The target was a CDGSH-type zinc-finger protein from Allonocardiopsis opalescens, or possibly one domain of it. Its site combined strands, neighbouring loops and a short stretch of helix.

Target sequence: MREDGEAEVVVTPCENGPLLVRGAVRITTQDGESIEAGRRTIALCRCGASAVKPFCDGSHKAVGFTAGSGPDRPRD

Starting minibinder, 83 residues: SLKRYFAIEKRLYEIEQALYKNDFRRAIRLAEEIASMLSDPKVRRDFLEFAEFIRTLKNKGVKLTRKEVDELMDFLVRALYAQ

In silico complex, binder last:
């Protein structure tokens, strides 16, 4: 169930860049320890080159990362 | 660099906090500081345009909702990272 502007978390893959996350989200390590995001709108690394993973630091631009905003293939 | 990354991210956090408190003067100053740290003229322009927009709101006595603050922060984060 989602209500307007409250419980919804939106994740948007930016063309050739990070995953933008908007909304109240909890980020943890694989062992369940909380990772501070600070802000409600954050950018997560998709390119693998960030020096501050899991967050984007703009390295995708330097490494020429390419990826679309949509899925490469549908999930069935 | 990591030093520049953390300087920018610290100020983004402070802009968000300033906007939630309707402290527009502080938000404007912080956005202009970030702009001075940026080498990409397109991104620098986006931050300066943000500062001018906030100045307009300040002059009109407009207050922001949480949703509007989130939308403004989305603009800044996209400007930095979604190119």
């Amino acid at each position: 169930m989602r209500e307007d502007g409250e419980a919804e978390v939106v994740v948007t893959p930016c063309e050739n860049g990070p995953l933008l996350v908007r909304g109240a989200v909890r980020i943890t390590t694989q062992d369940g320890e909380s990772i501070e995001a600070g802000r409600r709108t954050i950018a997560l690394c998709r390119c693998g080159a960030s020096a501050v993973k899991p967050f984007c630091d703009g390295s995708h631009k330097a490494v020429g990362f390419t990826a679309g905003s949509g899925p490469d293939r549908p999930r069935d | 660099s990591l030093k520049r990354y953390f300087a920018i991210e610290k100020r983004l956090y402070e802009i968000e906090q300033a906007l939630y408190k309707n402290d527009f003067r502080r938000a404007i100053r912080l956005a202009e500081e970030i702009a001075s740290m940026l080498s990409d003229p397109k991104v620098r322009r986006d931050f300066l345009e943000f500062a001018e927009f906030i100045r307009t709101l300040k002059n009109k006595g407009v207050k922001l909702t949480r949703k509007e603050v989130d939308e403004l922060m989305d603009f800044l984060v996209r400007a930095l990272y979604a190119q």

The site included the target's basic Arg22, Arg39 and Arg40, strand residues Cys14, Leu20 and Ala43, Val52 in a loop, and the segment from Cys56 to Lys61. The binder faced it with helices 1 and 4. All structures and outcomes were computed rather than measured, with each edit judged from the predicted interface. Each variant was made from, and compared with, the best design so far, called the working design.

## Variant 1: Tyr13Gln + Tyr81Arg

Tyr13 in helix 1 rested on target Gly38. Tyr81 in helix 4 lay against target Ala43, Cys56, Asp57 and Gly58, with a backbone hydrogen bond to His60. The pair was predicted to weaken binding greatly. No reliable pose emerged, perhaps because an aromatic contact gave way to positive charge near an already basic surface.

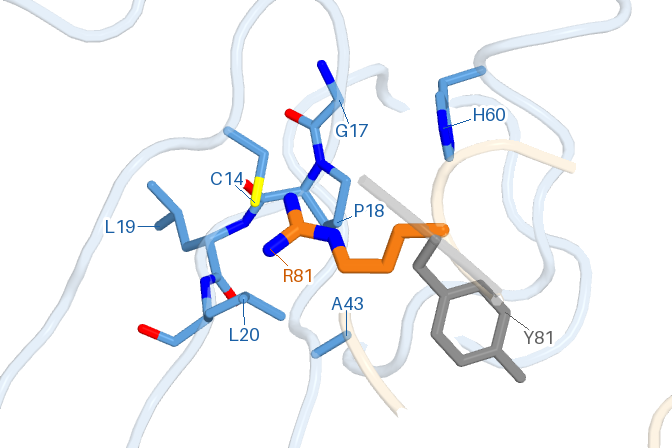
Tyr81Arg overlaid on the earlier pose near target Pro18, Ala43 and His60, with the old side chain gray, the new orange and the target blue. These views use one predicted model apiece and draw its polar contacts as dashes; a bond that most other predictions lack is treated as absent in the text.

## Variant 2: Arg66Lys + Tyr81Trp

Arg66 in helix 4 sat near the like-charged target Arg40, while Tyr81 covered the target's Ala43 patch. Predicted binding weakened. Lys66 found no steady partner, Trp81 kept tyrosine's contacts, and the backbone hydrogen bond to target Lys61 passed from binder Leu80 to Gln83. These contacts did not clearly explain the loss.

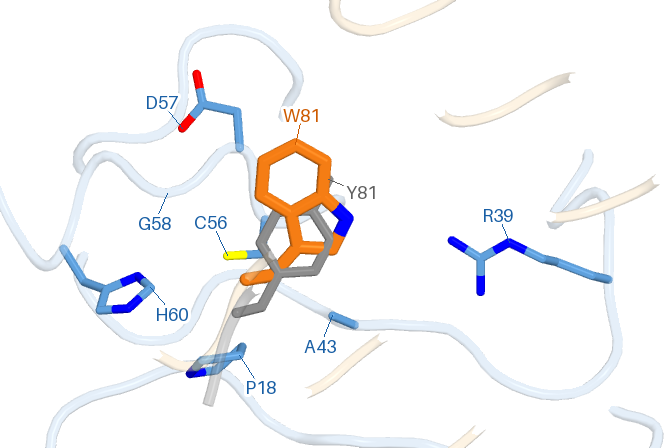
Tyr81Trp beside target Ala43, Cys56, Asp57 and His60.

## Variant 3: Ala82Phe

Ala82, at the end of helix 4, touched target Cys14. Phenylalanine was predicted to weaken binding sharply. The binder could not be placed confidently, suggesting too little room for the ring.

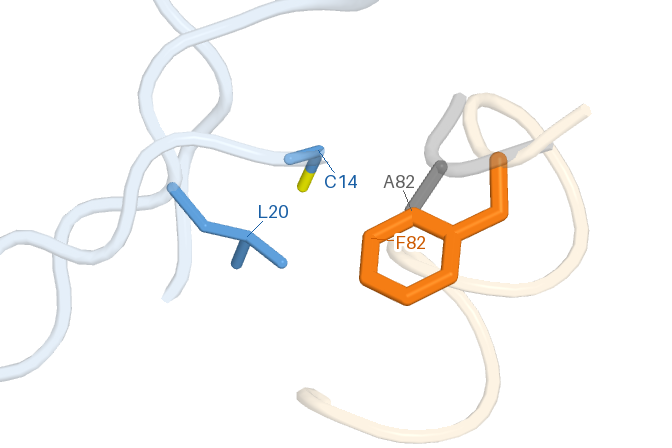
Ala82Phe with target Cys14 and Leu20.

## Variant 4: Phe6Tyr

Phe6 in helix 1 leaned on target Val52. Adding a hydroxyl left predicted binding about the same, and the edit was not kept. Tyr6 only grazed Val52, so that contact probably mattered little.

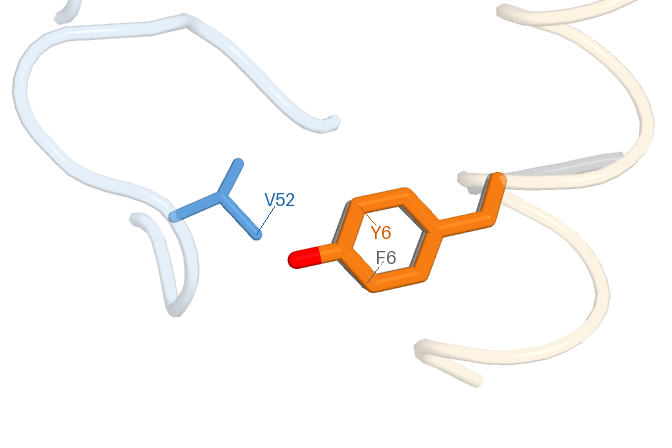
Phe6Tyr near target Val52.

## Variant 5: Tyr13Thr + Tyr81Asn

The two tyrosines met target Gly38 and the Ala43 patch, respectively. Replacing both was predicted to weaken binding. Thr13 hydrogen-bonded to target Arg39, and binder Glu16 and Tyr20 gained contacts along the same loop. Asn81 touched target Pro18 and His60 instead of the patch, while binder Ala82 left target Cys14. The lost packing may have outweighed the gains.

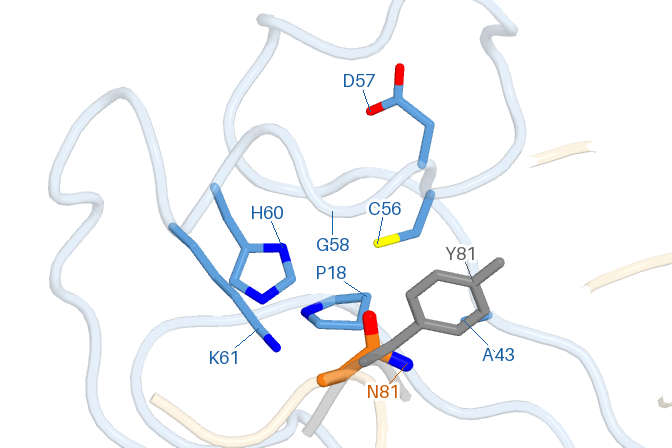
Tyr81Asn among target Pro18, Ala43, Cys56 and His60.

## Variant 6: Glu9Trp + Asp74Thr

Glu9 in helix 1 formed a salt bridge with target Arg39, and Asp74 in helix 4 brushed target Leu20, Arg22 and Thr41. Much weaker binding was predicted, with no dependable pose. Removing two acids that faced arginines plausibly spoiled the charge match.

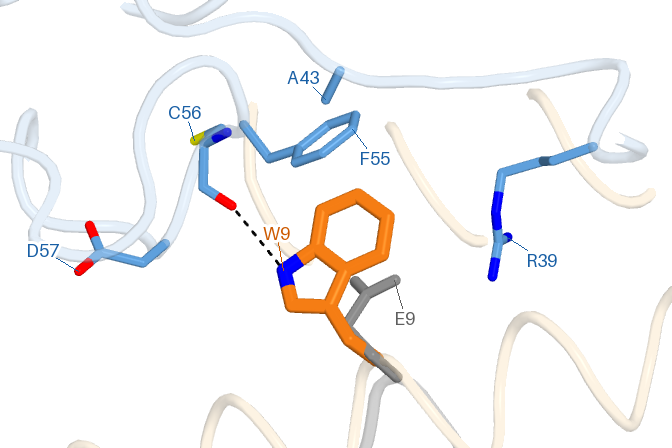
Glu9Trp with target Arg39, Phe55 and Asp57.

## Variant 7: Tyr13Gly

This edit removed the side chain resting on target Gly38. It was predicted to strengthen binding and entered the working design. Gly13 made only glancing contact with target Gly38 and Arg39, while binder Asp74 settled against target Arg22. Losing the bulky ring may have let the helices seat better.

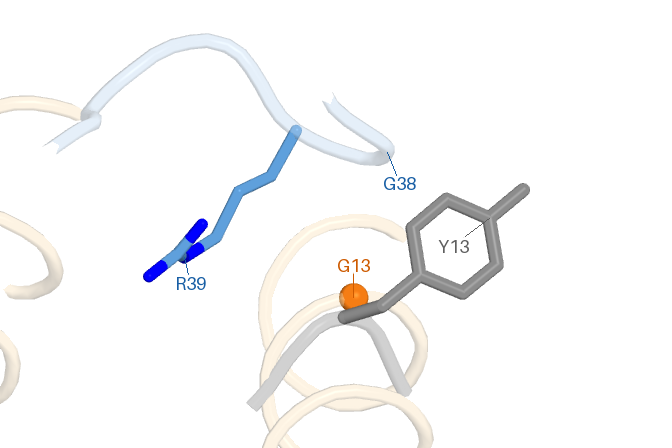
Tyr13Gly opposite target Gly38 and Arg39.

## Variant 8: Asp74Leu + Tyr81Leu

Asp74 now touched target Arg22, and Tyr81 lay on target Ala43, Cys56 and Asp57. The two leucines weakened predicted binding severely, leaving the pose uncertain. Leucine offers neither a negative charge nor a flat ring, and either loss could have mattered.

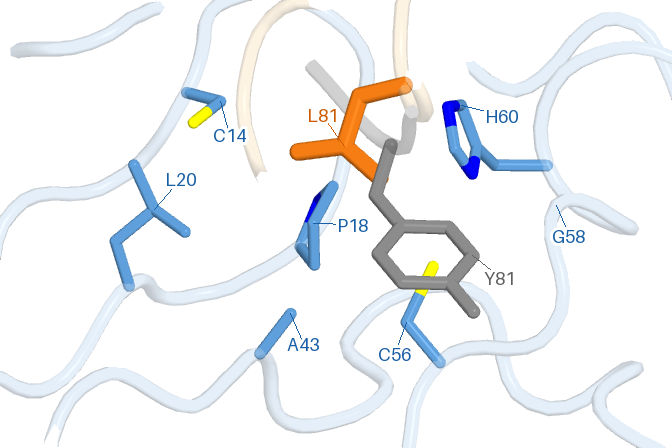
Tyr81Leu near target Pro18, Ala43, Cys56 and His60.

## Variant 9: Tyr5Leu + Arg78Leu

Tyr5 in helix 1 contacted target Val52 and Asp57, and Arg78 in helix 4 lay against target Leu20. Binding was predicted to weaken greatly. No convincing complex formed, possibly because the shorter leucines could not reach those partners.

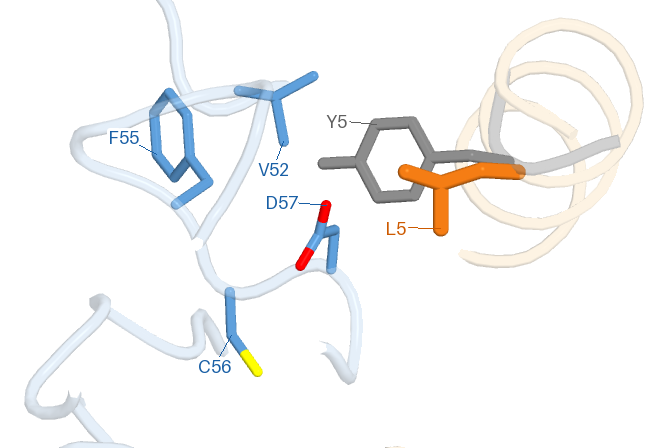
Tyr5Leu with target Val52, Phe55 and Asp57.

## Variant 10: Phe6Ile + Lys67Phe

Phe6 only skimmed target Val52 in the working design, and Lys67 in helix 4 had no steady partner. Together the edits were predicted to weaken binding. Ile6 lost its contact and Phe67 just reached target Arg22, changes too marginal to explain the result.

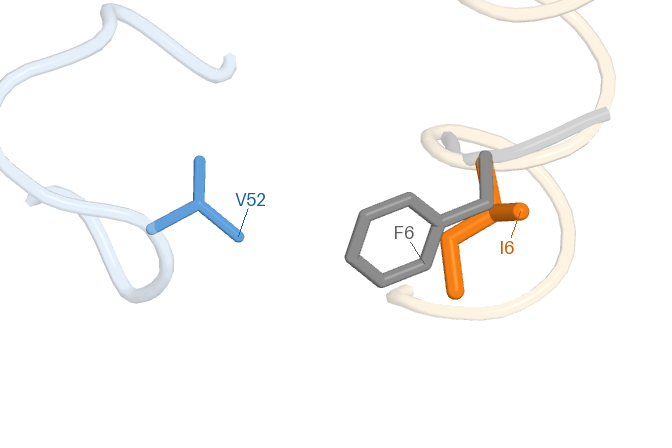
Phe6Ile near target Val52.

## Variant 11: Phe6Leu + Arg66Ile

Phe6 grazed target Val52, and Arg66 stood close to target Arg40. Predicted binding was essentially unchanged, so the working design stayed. Leu6 had no lasting contact, Ile66 brushed Arg40, and binder Asp70 gained contact with target Arg22. Any relief of charge repulsion was apparently small or offset.

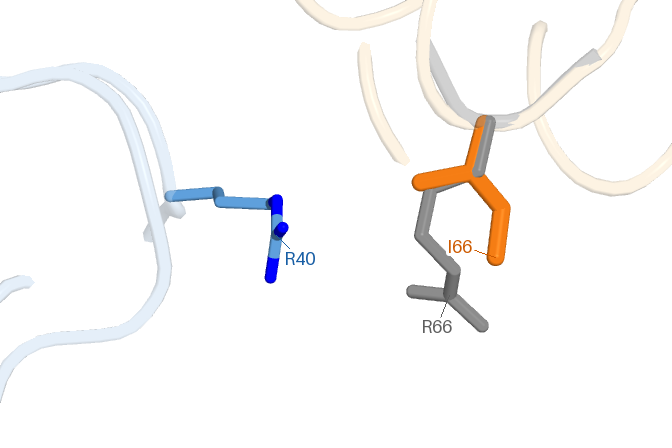
Arg66Ile beside target Arg40.

## Variant 12: Glu9Gln + Glu71Gln

Glu9 paired with target Arg39, while Glu71 in helix 4 lightly touched target Arg22. Neutralising both was predicted to weaken binding. Gln9 kept only a hydrogen bond to Arg39, and binder Gln71 and Asp74 lost their contact and packing with Arg22, respectively, although binder Tyr81 gained target Pro18. Reduced charge attraction was a likely cause.

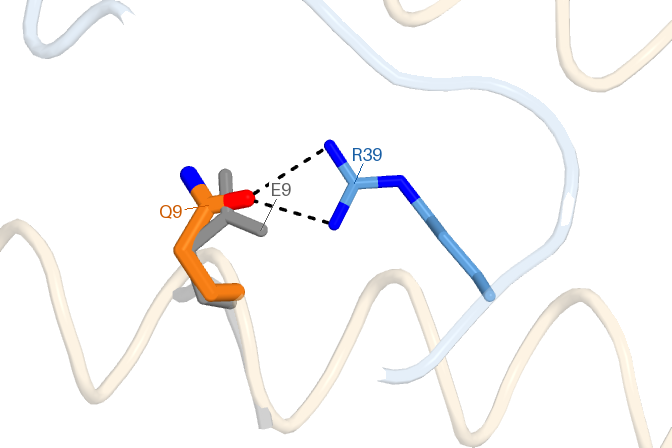
Glu9Gln facing target Arg39.

## Variant 13: Phe6Tyr + Tyr20Glu

Phe6 skimmed target Val52, and Tyr20 in helix 1 lay against target Arg40 and hydrogen-bonded to it. Predicted binding strengthened, and both edits were carried forward. Tyr6 remained marginal, Glu20 had no steady contact, and binder Arg66 now rested on Arg40. Since Phe6Tyr had been neutral in the starting design, longer-range attraction between Glu20 and the basic loop was plausible, though not tested alone.

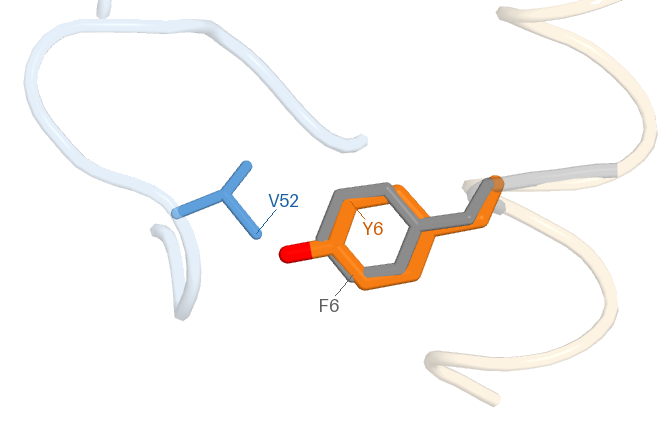
Phe6Tyr with target Val52.

## Variant 14: Glu16Lys + Leu80Pro

Glu16 in helix 1 lay along target Arg39 and hydrogen-bonded to the Arg40 backbone. Leu80 in helix 4 had shown a backbone hydrogen bond to target Lys61. A large weakening of binding was predicted, and no pose was trustworthy. Lysine could have repelled the arginines, and proline could have distorted the helix.

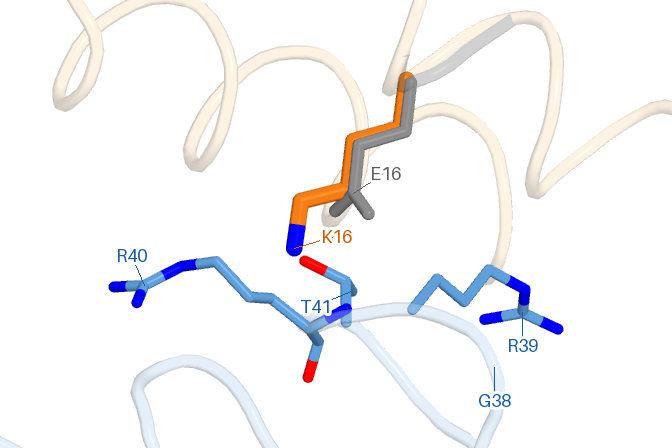
Glu16Lys overlaid on the earlier pose beside target Gly38, Arg39, Arg40 and Thr41.

## Variant 15: Val77Ile + Tyr81Phe

Val77 in helix 4 sat on target Thr41, and Tyr81 covered the target's Ala43 patch. These edits were predicted to weaken binding. Ile77 shifted to target Arg39, while Phe81 kept the patch and added packing against target Pro18 and His60. Extra bulk at 77 or the missing hydroxyl at 81 may have been responsible.

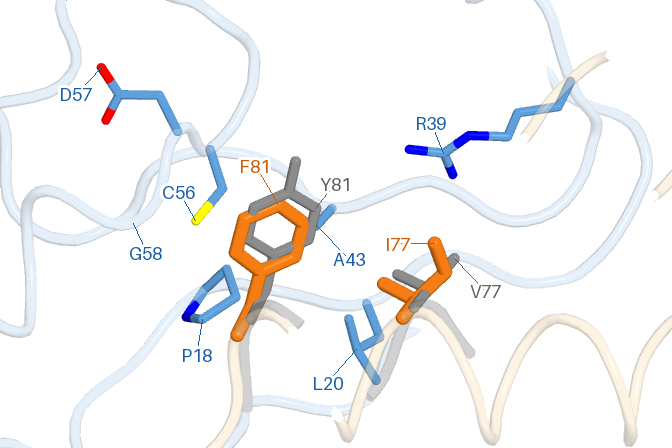
Val77Ile + Tyr81Phe among target Pro18, Arg39, Ala43 and Cys56.

## Variant 16: Asp70Glu + Val77Ile

Asp70 in helix 4 formed a salt bridge with target Arg40, and Val77 touched target Thr41. Modelled binding weakened, even though Glu70 bridged both target Arg22 and Arg40, and Ile77 touched both Arg39 and Thr41. The contacts offered no explanation. Ile77, shared with the previous variant, was a suspect but was never isolated.

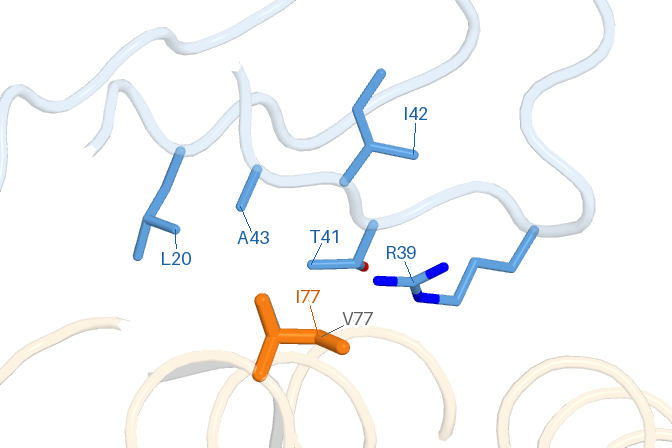
Val77Ile near target Leu20, Arg39 and Thr41.

## Variant 17: Asp74Glu + Ala82Val

Asp74 at this stage scarcely reached target Leu20, Arg22 and Thr41, and Ala82 touched target Cys14. The pair was predicted to strengthen binding and joined the working design. Glu74 lay against Leu20 and Arg22 and formed a salt bridge with the latter, while Val82 stayed on Cys14. The longer acid probably spanned the gap better, though valine may also have helped.

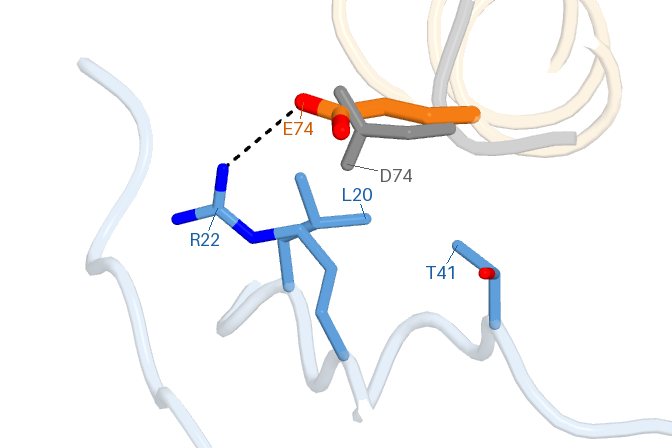
Asp74Glu with target Leu20, Arg22 and Thr41.

## Variant 18: Val82Trp

Val82 rested against target Cys14. Tryptophan weakened predicted binding by a wide margin. Trp82 kept Cys14 and hydrogen-bonded to the backbone of target Glu15, but binder Gln83 traded its backbone hydrogen bond to target Lys61 for packing. As with phenylalanine, a large ring probably fitted poorly here.

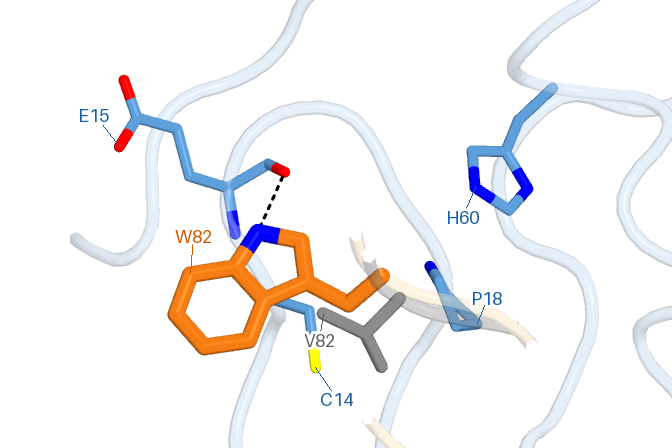
Val82Trp beside target Cys14, Glu15, Pro18 and His60.

## The resulting design

The best design was variant 17, carrying Phe6Tyr + Tyr13Gly + Tyr20Glu + Asp74Glu + Ala82Val. It was predicted to bind far more strongly than the start, with a confidently modelled interface.

Final sequence: SLKRYYAIEKRLGEIEQALEKNDFRRAIRLAEEIASMLSDPKVRRDFLEFAEFIRTLKNKGVKLTRKEVDELMEFLVRALYVQ

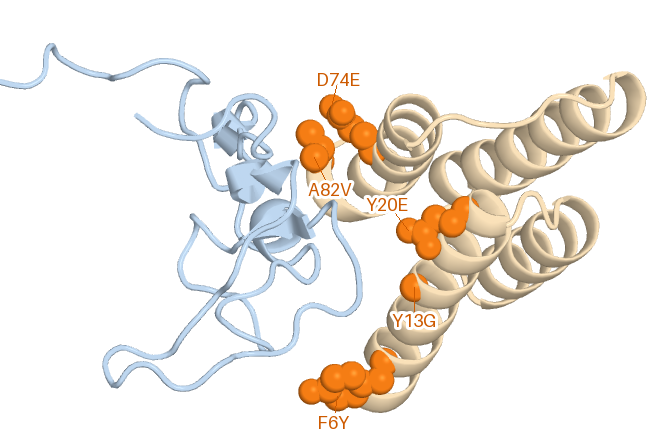
The final complex, with the target pale blue, the binder pale orange and side chains differing from the start as orange spheres.

The predictions favoured a binder that met the target's arginines with acids: Glu9 and Glu16 at Arg39, Asp70 at Arg40, and Glu74 at Arg22. Packing completed the interface, with binder Tyr5 on target Val52 and Asp57, Val77 on target Thr41, Arg78 on target Leu20, and Tyr81 on target Ala43, Cys56 and Asp57. Backbone hydrogen bonds tied the binder's end to target His60 and Lys61. Every variant replacing Tyr81 fared worse, though each carried a second edit.

On the binder, the predictions also favoured glycine over tyrosine at 13 and a small side chain at 82, while position 6 seemed fairly tolerant. They argued most directly against large aromatics at 82. Less certainly, because the edits came in pairs, they argued against removing the acids at 9, 16 or 74, shortening Tyr5 or Arg78, enlarging Val77, or placing proline in helix 4.